Client: What chemical problem does this site pose? My target is a RanBP2-type domain-containing protein from Streptomyces, possibly just one domain of it.

Consultant: The site mixes helices bearing small hydrophobic side chains with loops and strands rich in charged ones. A binder has to cover the greasy patches while satisfying the polar groups beside them. All structures and verdicts on binding here come from computation, with no experimental measurement behind them.

Client: Here is the target: MTEQPIDYTTPEARAAAIAQLLAAVETSSDHSALSRIARRAGFLWRCASCREDNYPGRTTCRCGAPQPDRL

And here is the starting nanobody: QVQLQESGGGLVQSGGSLRLSCAASRNISYFLEIGWYRQAPGNQRELVASITSDGTTYYVDSVKGRFTISRDIAENTVYLQMNSLNPEDTAVYYCKGSLSLGGTNELYWGKGTQVTVSS

Computed backbone of the complex, before any changes:
Amino acid sequence: MTEQPIDYTTPEARAAAIAQLLAAVETSSDHSALSRIARRAGFLWRCASCREDNYPGRTTCRCGAPQPDRL
Amino acid sequence: QVQLQESGGGLVQSGGSLRLSCAASRNISYFLEIGWYRQAPGNQRELVASITSDGTTYYVDSVKGRFTISRDIAENTVYLQMNSLNPEDTAVYYCKGSLSLGGTNELYWGKGTQVTVSS
């Protein structure tokens, strides 16, 4: 049986993965740790203006500010 | 402080339906995700379904095709429509929500609502 690897270079695949992990988190402490790692790995991004986290694929925060450049 | 309040639990016969509601004290668009967990006596609490701020849904395999999670932003409420219920669905159902308000990661649980499915 041959499976194709999941292509996490797409923001949709990363968003689905982190959403499933967040759904399984049961404490604020684990939520904070997961979110920090997810931001470092490109699975969430933090708005520079309001500091709220956003799923990958979303290019504008709910506050209106654009996603920061990745350079 | 955010509060989540479940309602809609009760007693139903096998094959029946219930709709659970989770009312939030804050605009539900602030949550990264809101989900439902359940806990039967003697078991660990388990994830059932979740919905993200973007409307993407996730279901565990045992409820796929029978349960539907949805939301009404105007009412600040998330719903779990449960169809084709069987006795194995008997549990206390909890609403849980997570958000990153102002850079602070927070997570809240409701108090739970009992669902009992009779054979």

Consultant: Numbering runs sequentially along each chain, without an antibody scheme. Each mutant is built on the best design so far, the incumbent, and compared with it.

Client: What does the nanobody make of Tyr30Phe in CDR1 with Tyr58Met in CDR2?

Consultant: Predicted affinity is much lower. In the incumbent, Tyr30 rests against the target's Arg62, while Tyr58 packs against and hydrogen-bonds to its Gln20. Both hydroxyls go, but the mutant has no reliable placement, so I cannot assign the loss to either.

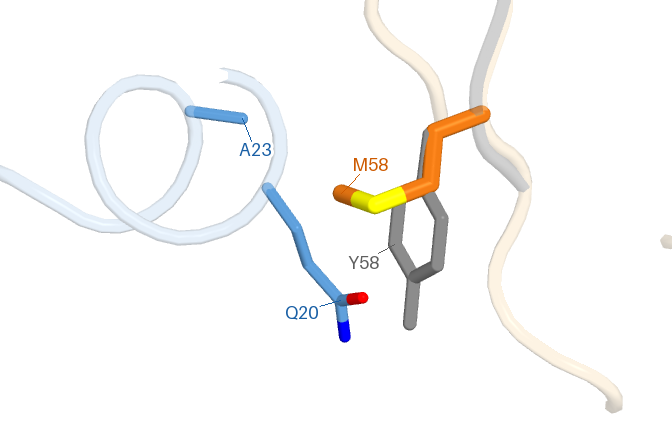
Tyr58Met overlaid on the incumbent's pose near Gln20 and Ala23, with the old side chain gray, the new one orange and target residues blue. Only one of the repeated predictions is pictured each time, with dashes for its possible hydrogen bonds; the discussion ignores those that don't recur across predictions.

Client: And Tyr58Lys with Ser98Thr in CDR3?

Consultant: That ranks far lower. Lysine replaces the ring lying on the target's Gln20 with a flexible, charged chain, and threonine adds a branch where Ser98 meets the target's His31. The docking is too uncertain to show which matters.

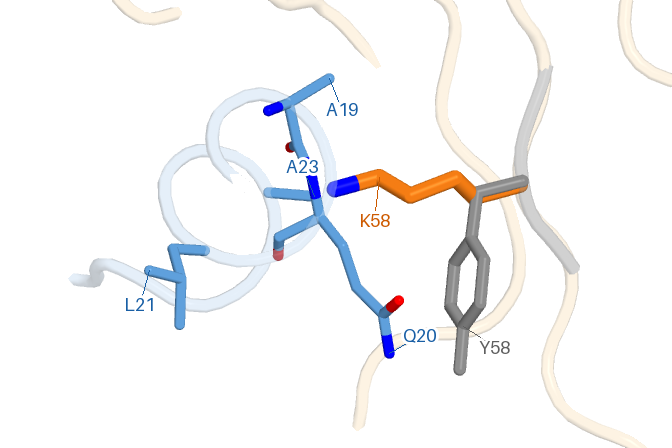
Tyr58Lys overlaid on the incumbent's pose near the target's Ala19, Gln20 and Ala23.

Client: What about Leu107Val in CDR3?

Consultant: It scores far below the incumbent. Leu107 lies along the target from Val25 to Ser28, and its backbone hydrogen-bonds to Ser28. The shorter valine may cover that stretch less well here, though no dependable pose emerges to confirm it.

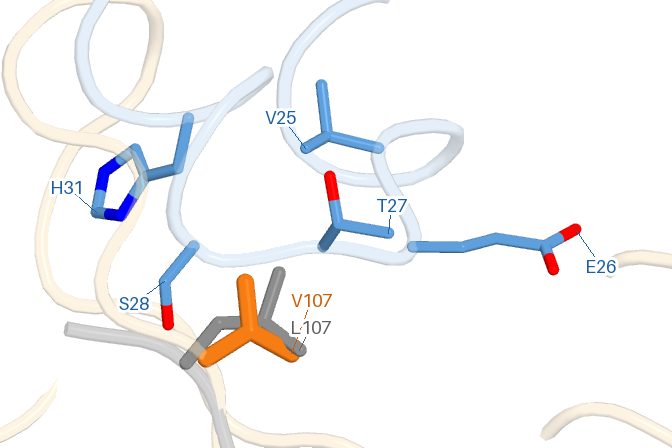
Leu107Val overlaid on the incumbent's pose beside target residues Val25 to Ser28.

Client: Suppose we combine Leu32Phe in CDR1 with Gly102Tyr in CDR3.

Consultant: Predicted affinity falls sharply. Phe32 keeps the leucine's packing on the target's Leu22, Asp53 and Tyr55 and adds Leu44, but loses the backbone hydrogen bond to Tyr55. Tyr102, like the glycine, only grazes the target, and neighboring Gly103 loses its backbone bond to the target's Arg51. The added bulk may displace the loops, with either mutation responsible.

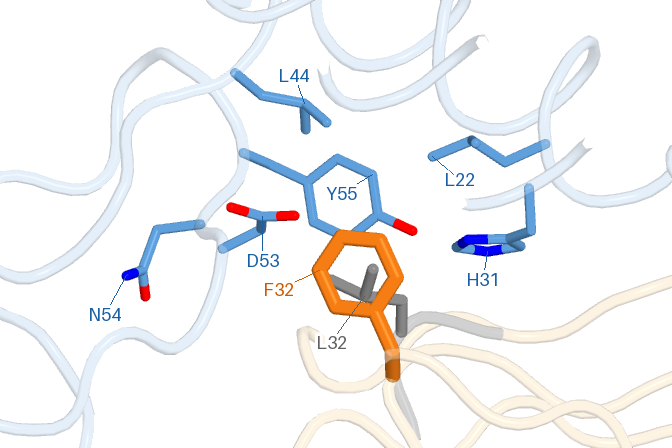
Leu32Phe among the target's Leu22, Leu44, Asp53 and Tyr55.

Client: How does Gly102Phe fare alone?

Consultant: It ranks far lower, with no trustworthy binding mode. Gly102 only brushes the target's Cys50, Arg51 and Glu52, so it has little packing to lose. I infer that the loop needs glycine's small size or backbone freedom.

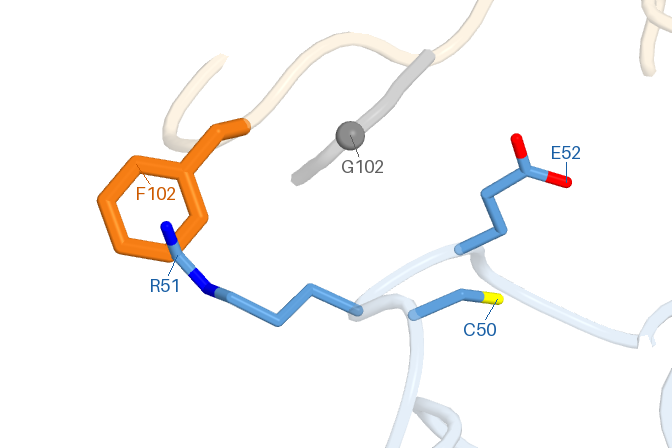
Gly102Phe overlaid on the incumbent's pose near the target's Cys50, Arg51 and Glu52.

Client: Then Leu99Gly with Gly102Ser, both in CDR3?

Consultant: The pair scores below the incumbent. Both positions scarcely touch the target before or after. Farther away, framework Tyr37 loses its contacts with the target's Ala24 and Glu26. A change in loop shape could shift the nanobody, but the local contacts do not explain the result.

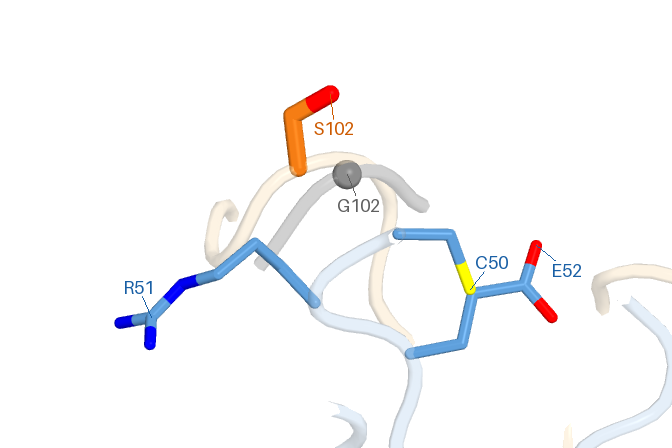
Gly102Ser beside the target's Cys50, Arg51 and Glu52.

Client: What happens with Leu107Phe?

Consultant: Predicted affinity is far lower, and the complex cannot be modelled with confidence. Phenylalanine is hydrophobic like leucine, but its rigid ring may fit poorly along the target's Val25 to Ser28. Shape seems to matter here as well as greasiness.

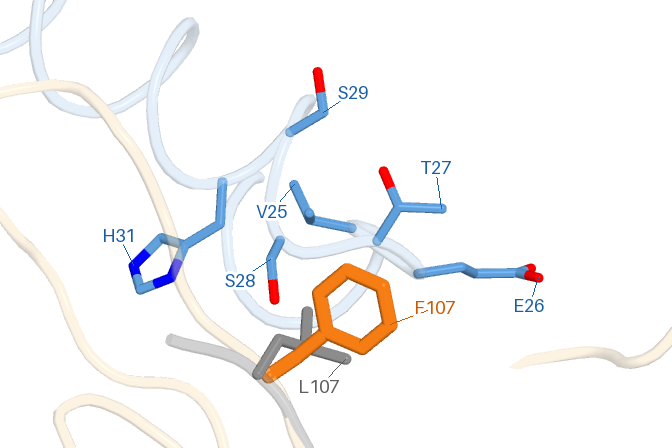
Leu107Phe overlaid on the incumbent's pose near target residues Val25 to Ser28 and His31.

Client: And Thr52Val in CDR2 with Leu107Asn?

Consultant: This mutant ranks far lower. Valine removes the hydroxyl from Thr52, which leans on the target's Tyr55, while asparagine puts a polar amide where leucine packs. Without a credible pose, the effects cannot be separated.

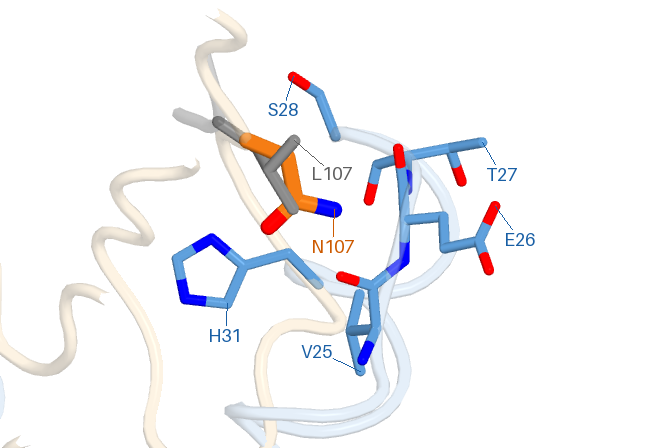
Leu107Asn overlaid on the incumbent's pose along target residues Val25 to Ser28.

Client: What does Tyr58Met do by itself?

Consultant: It ranks about level with the incumbent, which stays. Methionine gives up the hydrogen bond to the target's Gln20 but packs on both Gln20 and Ala19, so that bond appears dispensable. The earlier loss with Tyr30Phe therefore points to that mutation, or to the combination.

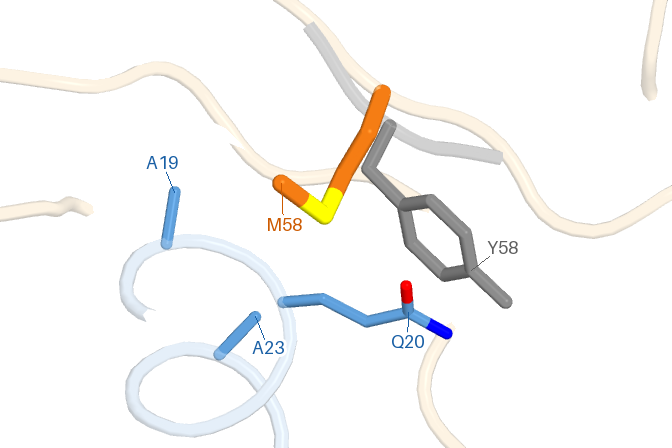
Tyr58Met beside the target's Ala19, Gln20 and Ala23.

Client: How about Ser100Arg in CDR3?

Consultant: Predicted affinity is lower. Ser100 packs on the target's Asp53 and hydrogen-bonds to its backbone. Arginine instead reaches Glu52 and the backbone of Arg51, bringing its positive charge close to the target's Arg46 and Arg51. The nanobody's Gly103 also loses its bonds to those arginines. Repulsion and a disturbed loop probably outweigh the new contacts.

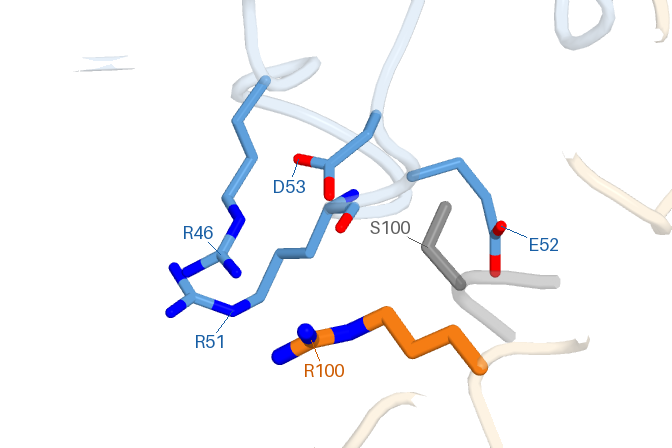
Ser100Arg among the target's Arg46, Arg51, Glu52 and Asp53.

Client: Take Ser50Tyr in CDR2 together with Leu107Val.

Consultant: That scores above the incumbent and replaces it, so both mutations carry forward. Ser50 hardly reaches the target's Ala23, whereas tyrosine covers Ala19, Gln20 and Ala23 and hydrogen-bonds to the Gln20 backbone. Small alanines leave room for a ring to lie against a helix. Val107 keeps the backbone bond to the target's Ser28 and trades Val25 for His31, while the nanobody's Tyr37 lets go of Ala24 and Glu26. Since valine alone ranks far lower, I suspect tyrosine drives the gain, although the two may cooperate.

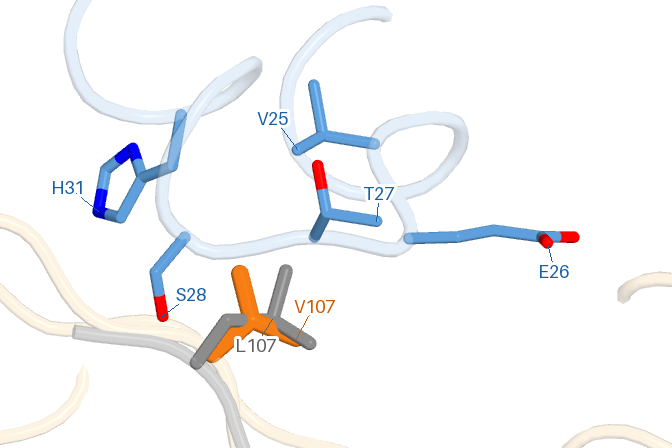
Leu107Val beside target residues Val25 to Ser28 and His31.

Client: From there, what about Tyr50Leu with Lys96Ile in CDR3?

Consultant: It ranks far below the new incumbent and has no convincing pose. Lys96 donates hydrogen bonds to the backbone of the target's Leu22, Ala23 and Val25, which an isoleucine side chain cannot do. Leucine likewise lacks Tyr50's ring and hydroxyl. Either loss could be costly.

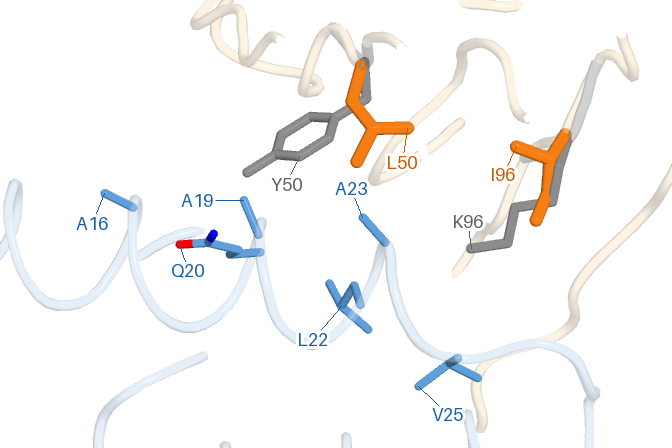
Tyr50Leu and Lys96Ile overlaid on the incumbent's pose near the target's Gln20, Leu22, Ala23 and Val25.

Client: And Ser98Leu?

Consultant: Predicted affinity is higher, and this becomes the incumbent, carrying Tyr50, Leu98 and Val107. Serine at this stage only skims the target's Leu22 and His31, while leucine packs against both, plausibly filling a hydrophobic gap. Elsewhere, the nanobody's Leu32 gains the target's Leu44, its Glu33 bonds to the Ala23 backbone, and its Tyr50 bonds to the Gln20 side chain.

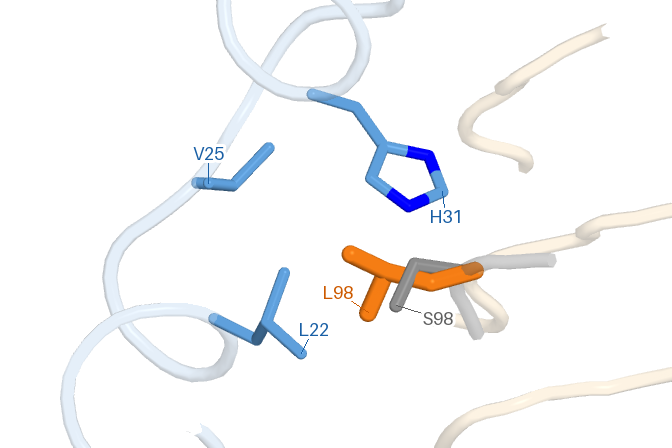
Ser98Leu near the target's Leu22, Val25 and His31.

Client: What comes of Ser100Asn with Gly102Leu?

Consultant: The mutant scores far below the incumbent. There, Ser100 hydrogen-bonds to both the backbone and side chain of the target's Asp53, and Gly102 pairs backbone to backbone with its Cys50. Neither replacement holds a lasting contact. This stretch seems to need small residues, though the blame cannot be divided.

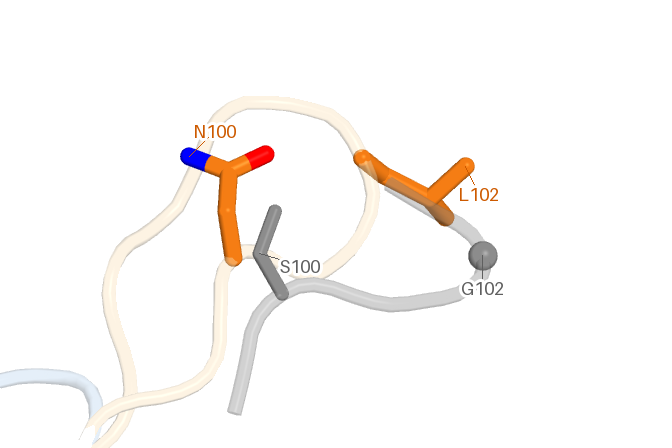
Gly102Leu and Ser100Asn with the old binder overlaid on the new pose, and no target residue near enough to draw.

Client: What if we revert with Tyr50Ser?

Consultant: It ranks lower. The packing on the target's helix and the bonds to Gln20 disappear, leaving a faint touch on Ala23. Framework Tyr37 and Arg45 regain contact with the target's Glu26, evidently without making up the difference. This isolates Tyr50 as a contributor to predicted affinity.

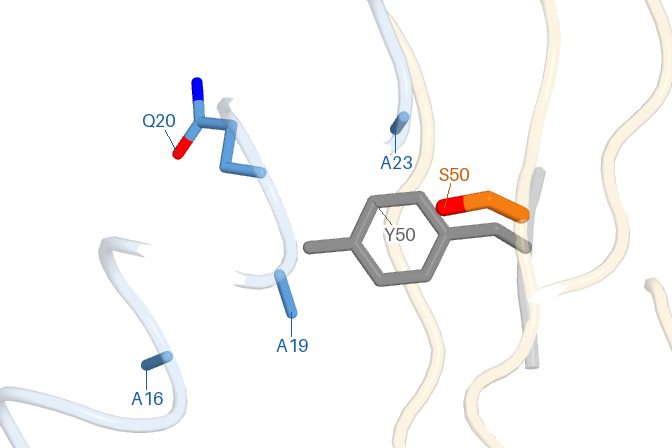
Tyr50Ser facing the target's Ala19, Gln20 and Ala23.

Client: How does Thr52Phe compare?

Consultant: Its predicted affinity is much lower. Phenylalanine keeps threonine's contact with the target's Tyr55 and adds Ala19. However, the nanobody's Leu32 loses the target's Leu22 and Leu44, and Glu33 swaps its bond to the Ala23 backbone for one to Tyr55. The ring may gain its own contact by prying CDR1 out of place.

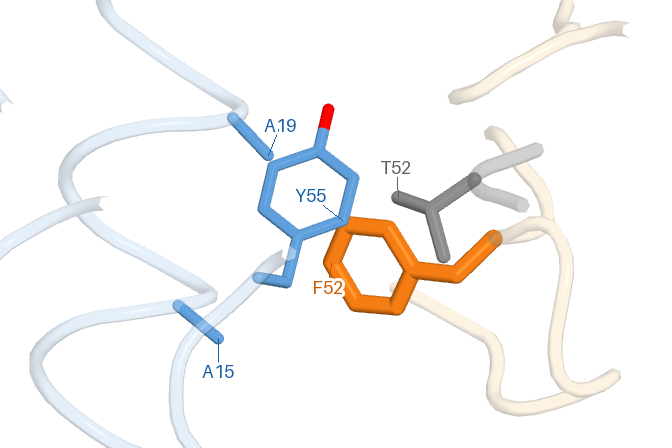
Thr52Phe near the target's Ala15, Ala19 and Tyr55.

Client: And Glu33Ser in CDR1 with Ser100Arg?

Consultant: Together they score below the incumbent. Glu33 packs on the target's Leu22 and Ala23, whereas serine just grazes Tyr55. Arg100 gives up the bonds to the target's Asp53 and again sits near the like-charged Arg46, while Gly103 loses its backbone bond to Arg51. That echoes Ser100Arg alone, so the cost of Glu33Ser remains unclear.

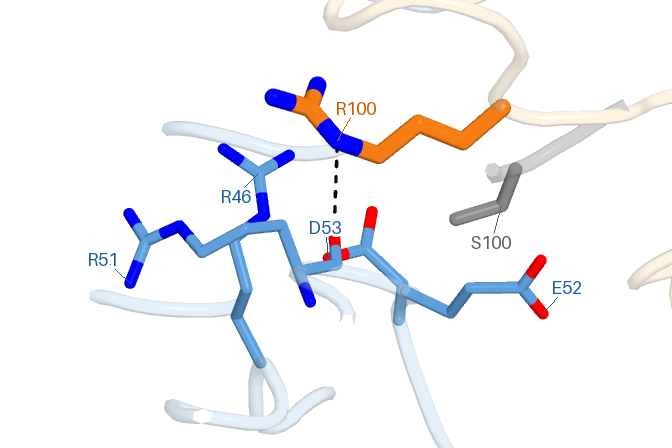
Ser100Arg beside the target's Arg46, Arg51, Glu52 and Asp53.

Client: What about Tyr50Gln?

Consultant: Glutamine ranks lower. It hydrogen-bonds to the backbone of the target's Ala19, but loses tyrosine's packing and its bonds to Gln20. The nanobody's Lys96 also loses its bond to the Leu22 backbone. A polar group alone apparently cannot replace a broad ring.

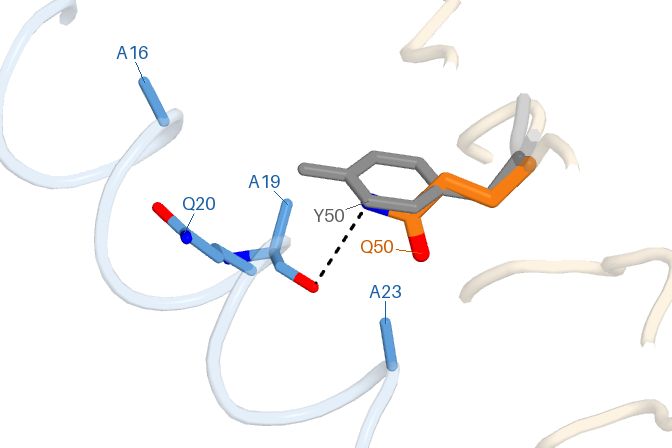
Tyr50Gln facing the target's Ala19, Gln20 and Ala23.

Client: And Glu33Lys with Asn105Thr in CDR3?

Consultant: Predicted affinity drops steeply, and the placement is unreliable. Lysine reverses the charge next to the target's Leu22 and Ala23. Threonine removes the amide of Asn105, a residue that packs on the target's His31 and Ser32 and hydrogen-bonds to Arg46 and Asp53. Either change could account for it.

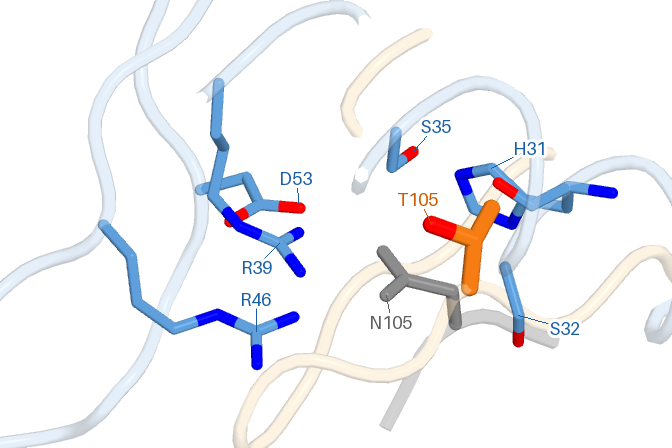
Asn105Thr overlaid on the incumbent's pose near the target's His31, Ser32, Arg46 and Asp53.

Client: Which design comes out best overall?

Consultant: The one carrying Ser50Tyr, Ser98Leu and Leu107Val. It ranks far above the start and its interface is confidently predicted, though whether it really binds is unknown.

Its sequence is: QVQLQESGGGLVQSGGSLRLSCAASRNISYFLEIGWYRQAPGNQRELVAYITSDGTTYYVDSVKGRFTISRDIAENTVYLQMNSLNPEDTAVYYCKGLLSLGGTNEVYWGKGTQVTVSS

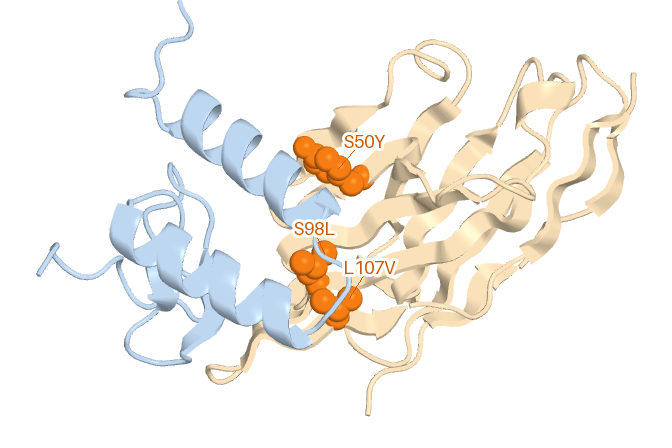
The whole final complex, with the target pale blue, the binder pale orange and side chains that differ from the start as orange spheres.

Client: So what does this target want from a binder?

Consultant: The predictions favor filling gaps around the target's helices. Tyrosine at nanobody position 50 covers the target's Ala19, Gln20 and Ala23, and leucine at 98 meets its Leu22 and His31. The nanobody's Leu32 and Glu33 pack around the same patch, and position 58 accepts tyrosine or methionine. Position 107 is sensitive to context: valine features in the best design but ranks far below leucine in the starting one.

They also favor keeping the polar contacts, although several are changed only in pairs or not at all. Lys96 bonds to the target's backbone, Asp54 forms a salt bridge with its Arg58, and Asn105 links its Arg46 and Asp53. Small residues suit the CDR3 tip, where Ser100 bonds to the target's Asp53, and Gly102 and Gly103 pair with the backbone of its Cys50 and Arg51.

The modelled results argue against arginine at 100 beside the target's own arginines, against replacing Gly102, against serine or glutamine at 50, and against phenylalanine at 52 or 107. A larger side chain is favored where it fills a gap and leaves the neighboring contacts in place.